Side-chain recognition between a minibinder and a Penicillium DUF1993 protein

The surface that this minibinder covered on its target, a DUF1993 domain-containing protein from Penicillium, was a helical face rich in aromatic and aliphatic side chains, bordered by loops and strands carrying lysine, methionine and proline. The 78-residue binder laid its fourth helix across this face, with its first and third helices at the margins. Every structure and binding effect described here was predicted by computation rather than measured.

Target sequence: MPYTLYDGSIVQAKGAIASLIHLVELAEKQSNADAILTASLHPTMKPFTFQIFVVLWLTEMMLAKLTGREAASVENNITTYTEAKERLGALQKALSEADKDVVNSNGDKLGPVKMGPTDLGEHTAAYHCTSILLPNVYFHLTTAYGIMRKEGVPLEKVDYLTSFVKAPTA

Starting binder sequence: MLSKREQLLILFKKIRKKAKNPELIALADKYISILENSPDPEDDDKGLDAMYEIITAFPANLPKDDFNEAFWLIALNS

Predicted structure:
């Protein structure tokens, strides 16, 4: 079957969300689990729970855009592992329900694209999702991984990568 | 691409224009003044922290578009 926008967007998001679920489950098992929730890589960077929130927010924006609906509000109020897992699981379910044909048909639709107050002009949904939203998702997912490594969690790159490898065949 | 300070000023001014909550007005006025007058780049980081406080403490006081722009700015610089 040909590789489509669905494969390069929604399937990648499924991989990212599954990866973050796995990381959150590992972090929860650690003796320093509570300290990890508020840990950061640098004083000017936001903590572990913020990284989870941003992944949720960016992924919801991508899913909503590609499925032709308004993005749901995503609250920055994650303070527990239980809440993080619940919200990630809900988004994982929503990703599994995305219609491949709808996503592929929406990719060429033009719309205004912004990054904060910066107006990038009119771009396709495919451009927005693959050039802006997905790289941003990977950044914050990787930052969450990095916080866990800095805090001494015994994880390897396979803990990050395996979910991406499995997503196309799941 | 607009600088971090330029983006913060745009957002604080948008918020100030629409704000009705006295605490939000005071916070926006404070950081507009600082960011227009201070040469210190550490004040940009303080402005980001204030914007983060606004989206977490006052989300009902922000239109959805302003909330999304503020959150983008914080995510891009965090």
């Amino acid at each position: 079957m040909p590789y489509t926008l669905y494969d390069g967007s929604i399937v990648q998001a499924k991989g990212a969300i599954a990866s973050l679920i796995h990381l959150v489950e590992l972090a929860e098992k650690q003796s320093n689990a509570d300290a990890i929730l508020t840990a950061s890589l640098h004083p000017t960077m936001k903590p572990f729970t913020f990284q989870i929130f941003v992944v949720l927010w960016l992924t919801e924006m991508m899913l909503a855009k590609l499925t032709g609906r308004e993005a749901a509000s995503v609250e920055n109020n994650i303070t527990t592992y239980t809440e993080a897992k619940e919200r990630l699981g809900a988004l994982q379910k929503a990703l599994s329900e995305a219609d491949k044909d709808v996503v592929n048909s929406n990719g060429d639709k033009l719309g205004p694209v912004k990054m904060g107050p910066t107006d990038l002009g009119e771009h396709t949904a495919a451009y927005h999702c693959t050039s802006i939203l997905l790289p941003n998702v990977y950044f914050h997912l990787t930052t969450a991984y990095g916080i866990m490594r800095k805090e001494g969690v015994p994880l390897e790159k396979v803990d990050y990568l395996t979910s991406f490898v499995k997503a196309p065949t799941a | 691409m607009l600088s971090k300070r330029e983006q913060l000023l745009i957002l604080f001014k948008k918020i100030r224009k629409k704000a009705k909550n006295p605490e939000l007005i005071a916070l926006a006025d404070k950081y507009i003044s600082i960011l227009e007058n201070s040469p210190d780049p550490e004040d940009d980081d303080k402005g980001l922290d204030a914007m983060y406080e606004i989206i977490t403490a006052f989300p009902a006081n922000l239109p959805k578009d302003d909330f999304n722009e503020a959150f983008w700015l914080i995510a891009l610089n965090s």

Each trial made one or more substitutions in the best binder so far, called the parent, and was compared with it.

1. T56I, in helix 3, left the ranking about the same, and the parent was kept. Threonine had made no steady contact, and isoleucine only grazed target Asn76, so the added hydrocarbon apparently found little surface to cover.

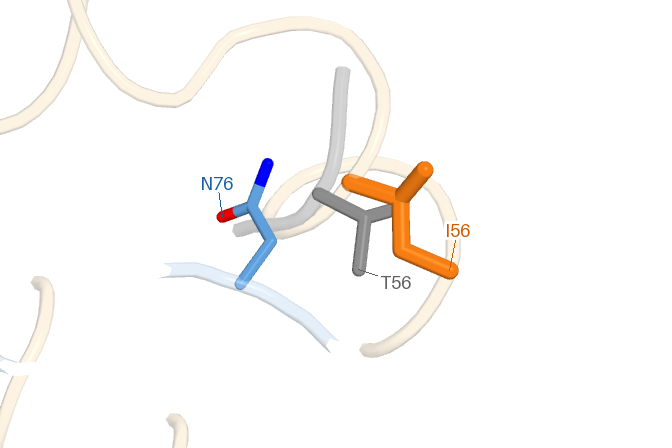
T56I beside target Asn76, with the old side chain in gray, the new one in orange and the target in blue. In every panel, a dashed line is a polar contact in that particular model; only those that persist from model to model count as bonds in the text.

2. Y52E, also in helix 3, ranked level with the parent and was not retained. Tyrosine had rested against target Lys46 and Phe50 and hydrogen-bonded to Asn76. Glutamate instead formed a salt bridge with Lys46, while binder Asp49 lost its own, suggesting that one ion pair had merely replaced another.

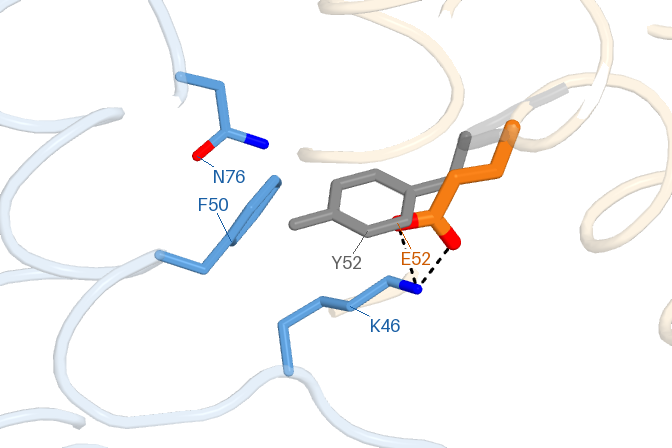
Y52E with target Lys46, Phe50 and Asn76.

3. L11D+E69T gave a far poorer predicted binder and was discarded. In the parent, Leu11 of helix 1 and Glu69 of helix 4 both touched target Pro117, and Glu69 also met target Gly116 and paired with Lys114. The variant could not be placed reliably on the target, so its contacts offered no explanation, and the trial did not separate the two substitutions.

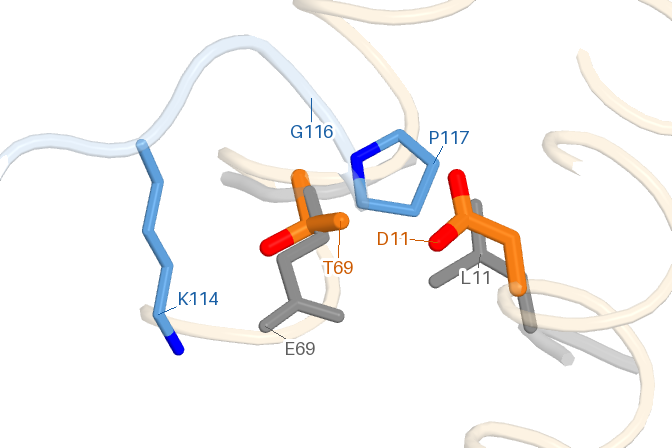
L11D+E69T with target Lys114, Gly116 and Pro117.

4. E69W+S78L ranked far lower, leaving the parent in place. Tryptophan removed the charge that had paired with target Lys114, and leucine replaced the terminal serine beside target Lys46. Again no dependable arrangement of the complex emerged. Both this pair and the previous one removed binder Glu69, which hinted at a role for it without isolating one.

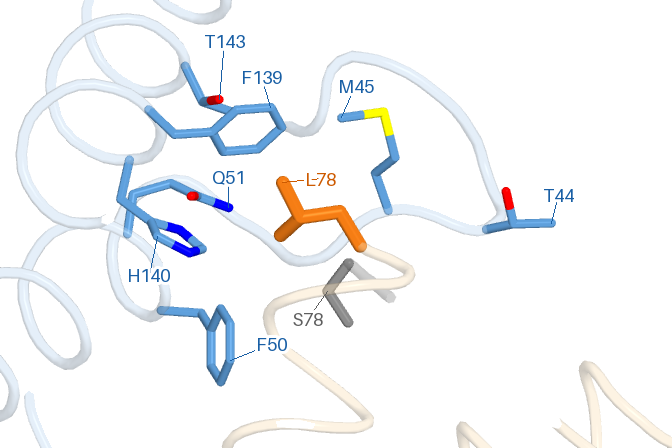
S78L with nearby target residues, including Met45, Phe50, Gln51 and His140.

5. Y52D was neither a better nor a poorer predicted binder, and was set aside. Like glutamate, aspartate gave up the tyrosine's contacts and took over the salt bridge to target Lys46 from binder Asp49. An acid of either length thus appeared an even trade for the ring.

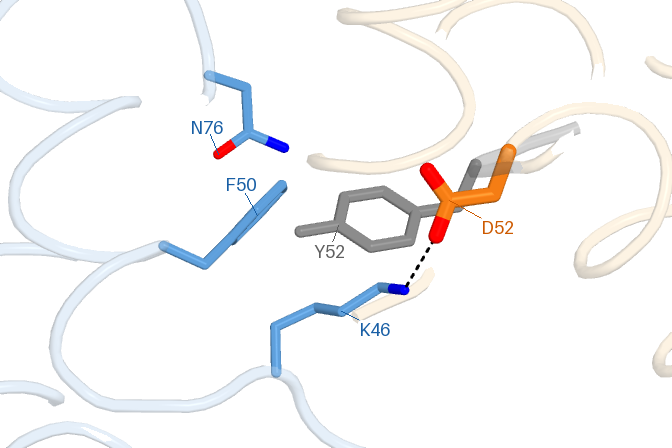
Y52D with target Lys46, Phe50 and Asn76.

6. With L11A the ranking scarcely moved, and the parent stood. Alanine lost leucine's contact with target Pro117, but binder Leu2 and Leu73 now met that ring, perhaps compensating. The salt bridge from binder Glu69 to target Lys114 also disappeared, so losing that bridge alone was unlikely to explain trials 3 and 4.

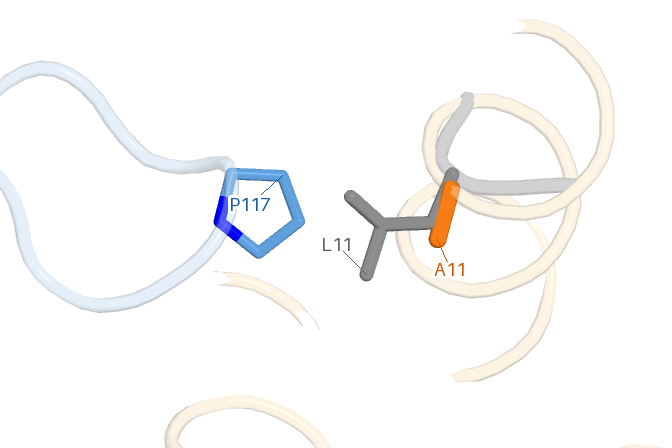
L11A beside target Pro117.

7. L76M, late in helix 4, ranked about equal to the parent and was not kept. Both side chains lay against target Met115, a contact that seemed to accept either nonpolar shape.

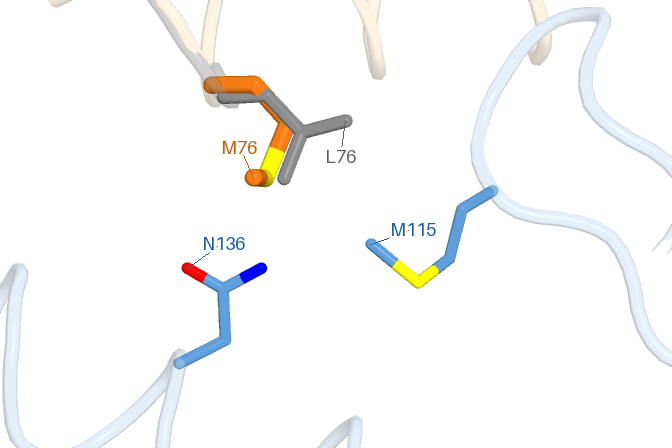
L76M with target Met115 and Asn136.

8. S78E, at the binder's C terminus, produced a better predicted binder and became the parent. Serine had touched only target Lys46. Glutamate also reached target Met45, Phe50, Phe139 and His140, and hydrogen-bonded to Gln51 and the backbone of Lys46. Its length probably let the methylene groups cover nonpolar surface while delivering the carboxylate to hydrogen-bond donors.

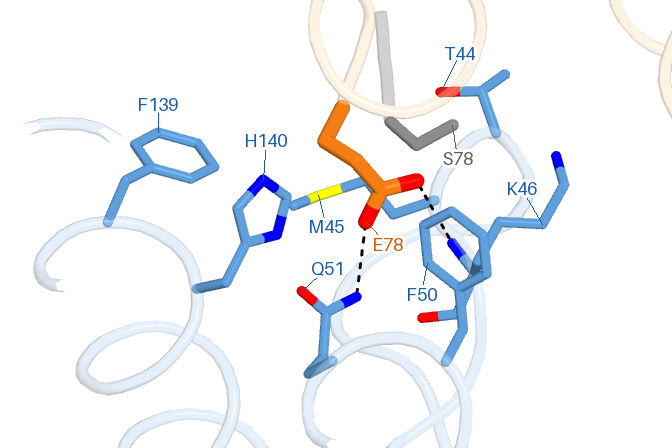
S78E among target Met45, Lys46, Phe50, Gln51, Phe139 and His140.

9. L73V, in helix 4, ranked higher and was carried forward with Glu78. Leucine had lacked a steady partner in the parent, whereas valine settled against target Pro117. Binder Leu2 also gained contact with that proline as Leu11 lost it. The shorter, branched side chain may have allowed a closer fit around the proline ring.

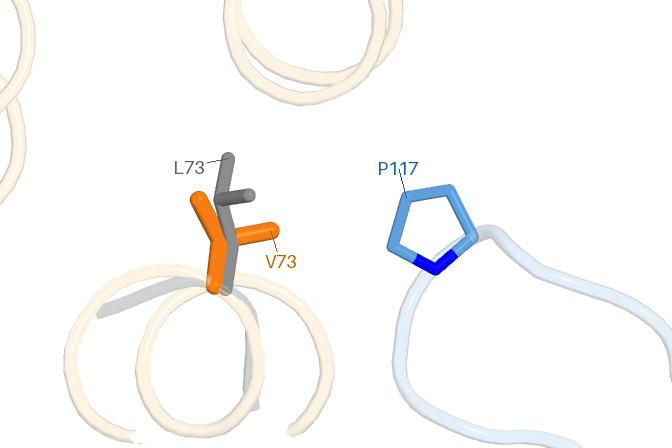
L73V beside target Pro117.

10. E78T made a poorer predicted binder, so glutamate stayed. Threonine touched only target Lys46, as serine had, giving up the hydrogen bonds and the wider contacts around target Phe50. This supported the inference that a short hydroxyl side chain could not span the site.

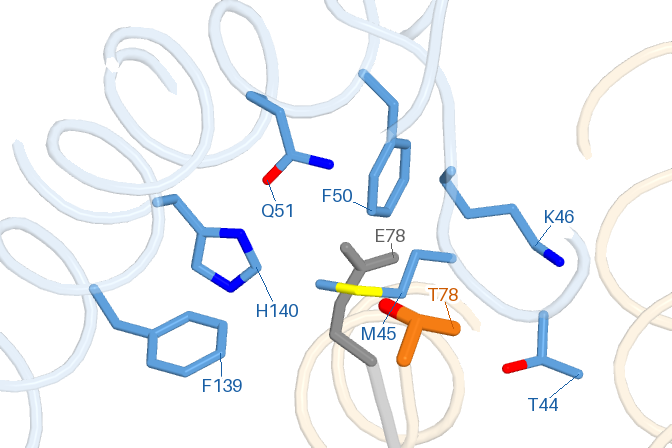
E78T among target Met45, Lys46, Phe50, Gln51, Phe139 and His140.

11. F67Y+F71V, both in helix 4, ranked far higher, and the pair entered the parent. Binder Phe67 had made no steady contact, but tyrosine leaned on target Phe53 and hydrogen-bonded to the backbone of Asn76. Valine at position 71 kept the phenylalanine's contacts with target Phe53 and Trp57 while releasing Asn76, and binder Asn68 gained a hydrogen bond to Trp57. A smaller residue at 71 may have made room for its neighbors, although neither substitution could be credited alone.

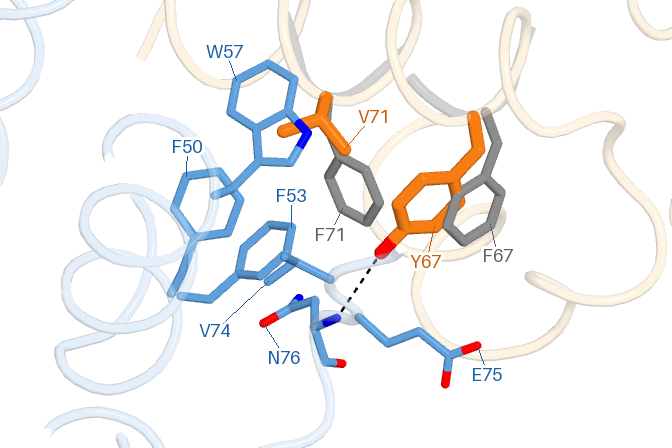
F67Y+F71V with target Phe50, Phe53, Trp57 and the Val74 to Asn76 loop.

12. Y52I+V71Y was a far poorer predicted binder and was dropped. Isoleucine at 52 retained target Lys46 but lost Pro47, Phe50 and the hydrogen bond to Asn76. Tyrosine at 71 added target Phe50 and Asn76 to valine's partners. Elsewhere, binder Asp49 lost its salt bridge to target Lys46, and binder Lys64 its hydrogen bond to the backbone of target Ala71, suggesting a disturbance beyond the substituted sites.

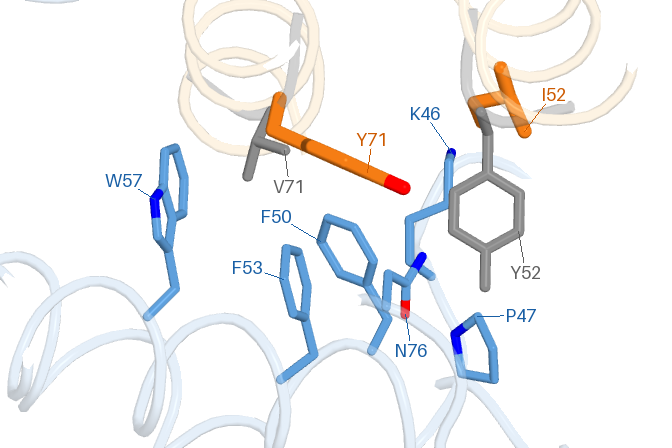
Y52I+V71Y with target Lys46, Pro47, Phe50, Phe53, Trp57 and Asn76.

13. Y67H+V71E ranked lower than the parent, which was retained. Histidine held neither of the tyrosine's contacts, with target Phe53 and the Asn76 backbone. Glutamate still lay against target Phe53 and Trp57, but placing a charge against those rings probably carried a cost in lost hydration. Either substitution, or both, could have caused the decline.

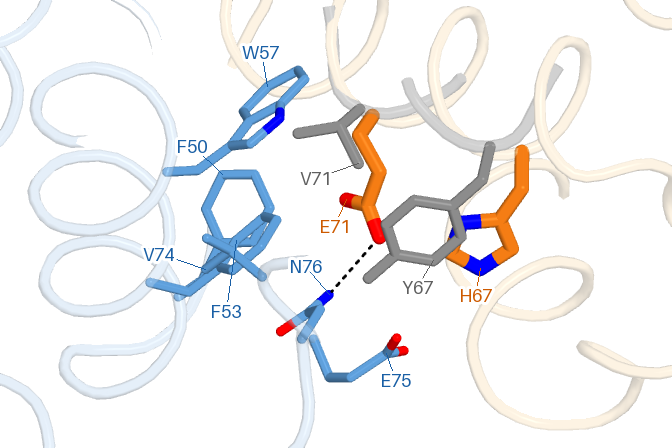
Y67H+V71E with target Phe50, Phe53, Trp57 and the Val74 to Asn76 loop.

14. I74V, in helix 4, yielded a better predicted binder and was adopted. Valine, one carbon smaller, touched the same target residues, Lys46 and Phe50. Binder Pro59 gained contact with target Glu75, while binder Tyr67 lost its hold on target Phe53 and the Asn76 backbone. These mixed changes did not clearly explain the gain.

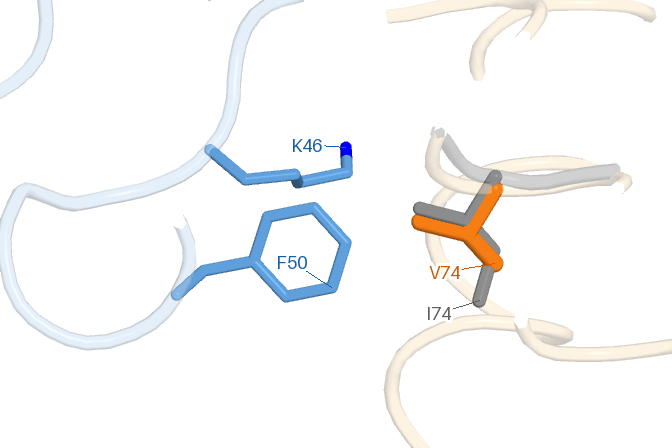
I74V with target Lys46 and Phe50.

15. V71Y, now on its own, ranked lower, and valine remained. Tyrosine kept target Phe53 and Trp57, added Phe50 and hydrogen-bonded to Asn76. However, binder Leu11, Asp45 and Tyr52 lost contact with target Pro117, Thr44 and Pro47, respectively. The large ring may have gained local contacts at the expense of the overall fit, a reading consistent with trials 11 and 12.

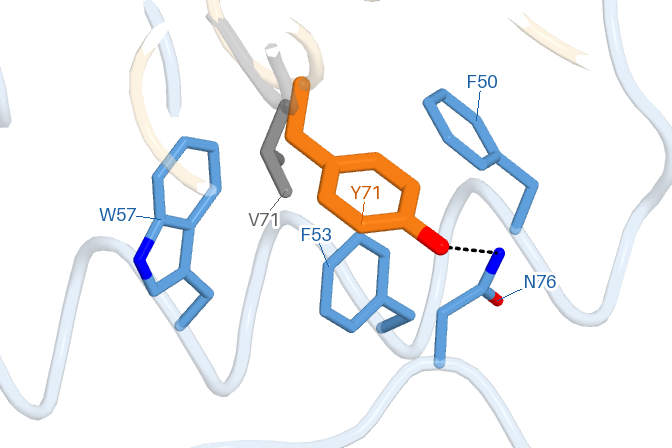
V71Y with target Phe50, Phe53, Trp57 and Asn76.

16. W72F, in the middle of helix 4, made no appreciable difference to the ranking and was not taken up. Phenylalanine preserved the contacts with target Trp57, Met115 and Gly116, lost Leu58, Leu133 and Asn136, and gained Ile132. This largely nonpolar site appeared to accommodate either aromatic ring.

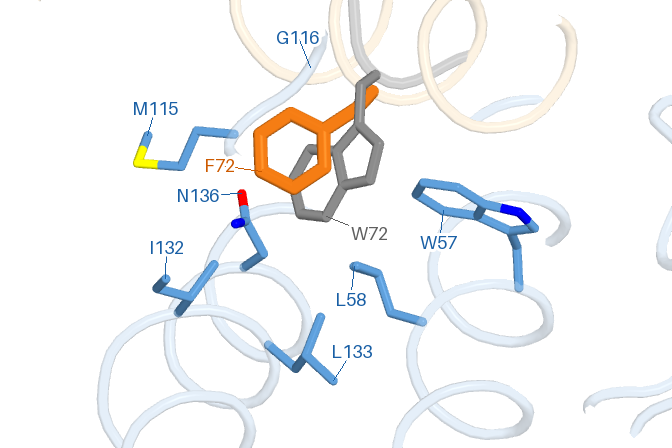
W72F among target Trp57, Leu58, Met115, Gly116, Ile132, Leu133 and Asn136.

The best design overall was that of trial 14, which carried F67Y+F71V+L73V+I74V+S78E and was a far better predicted binder than the start.

Final binder sequence: MLSKREQLLILFKKIRKKAKNPELIALADKYISILENSPDPEDDDKGLDAMYEIITAFPANLPKDDYNEAVWVVALNE

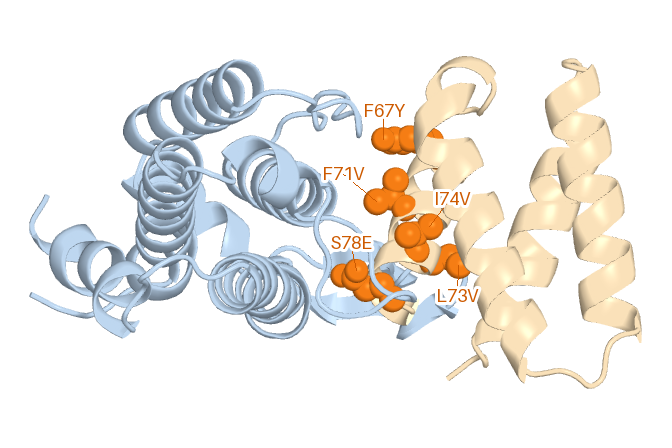
The final complex, with the target in pale blue, the binder in pale orange and side chains that differ from the start as orange spheres.

Against this target, the predictions favored an interface carried by helix 4 and the C terminus. Compact valines suited binder position 71 against target Phe53 and Trp57, position 73 against Pro117, and position 74 against Lys46 and Phe50. Either tryptophan or phenylalanine served at 72, and leucine or methionine at 76. Glutamate was preferred at 78, where it reached target Gln51, His140 and the Lys46 backbone. Tyrosine at 67, favored together with valine at 71, offered a hydrogen bond to the target's loop backbone, at target Val74 in the final model.

Binder positions 11, 52 and 56 tolerated the single substitutions tried. The predictions disfavored tyrosine at 71 and short hydroxyl side chains at 78. On the weaker evidence of paired substitutions, they also argued against replacing binder Glu69 and against combining histidine at 67 with an acid at 71.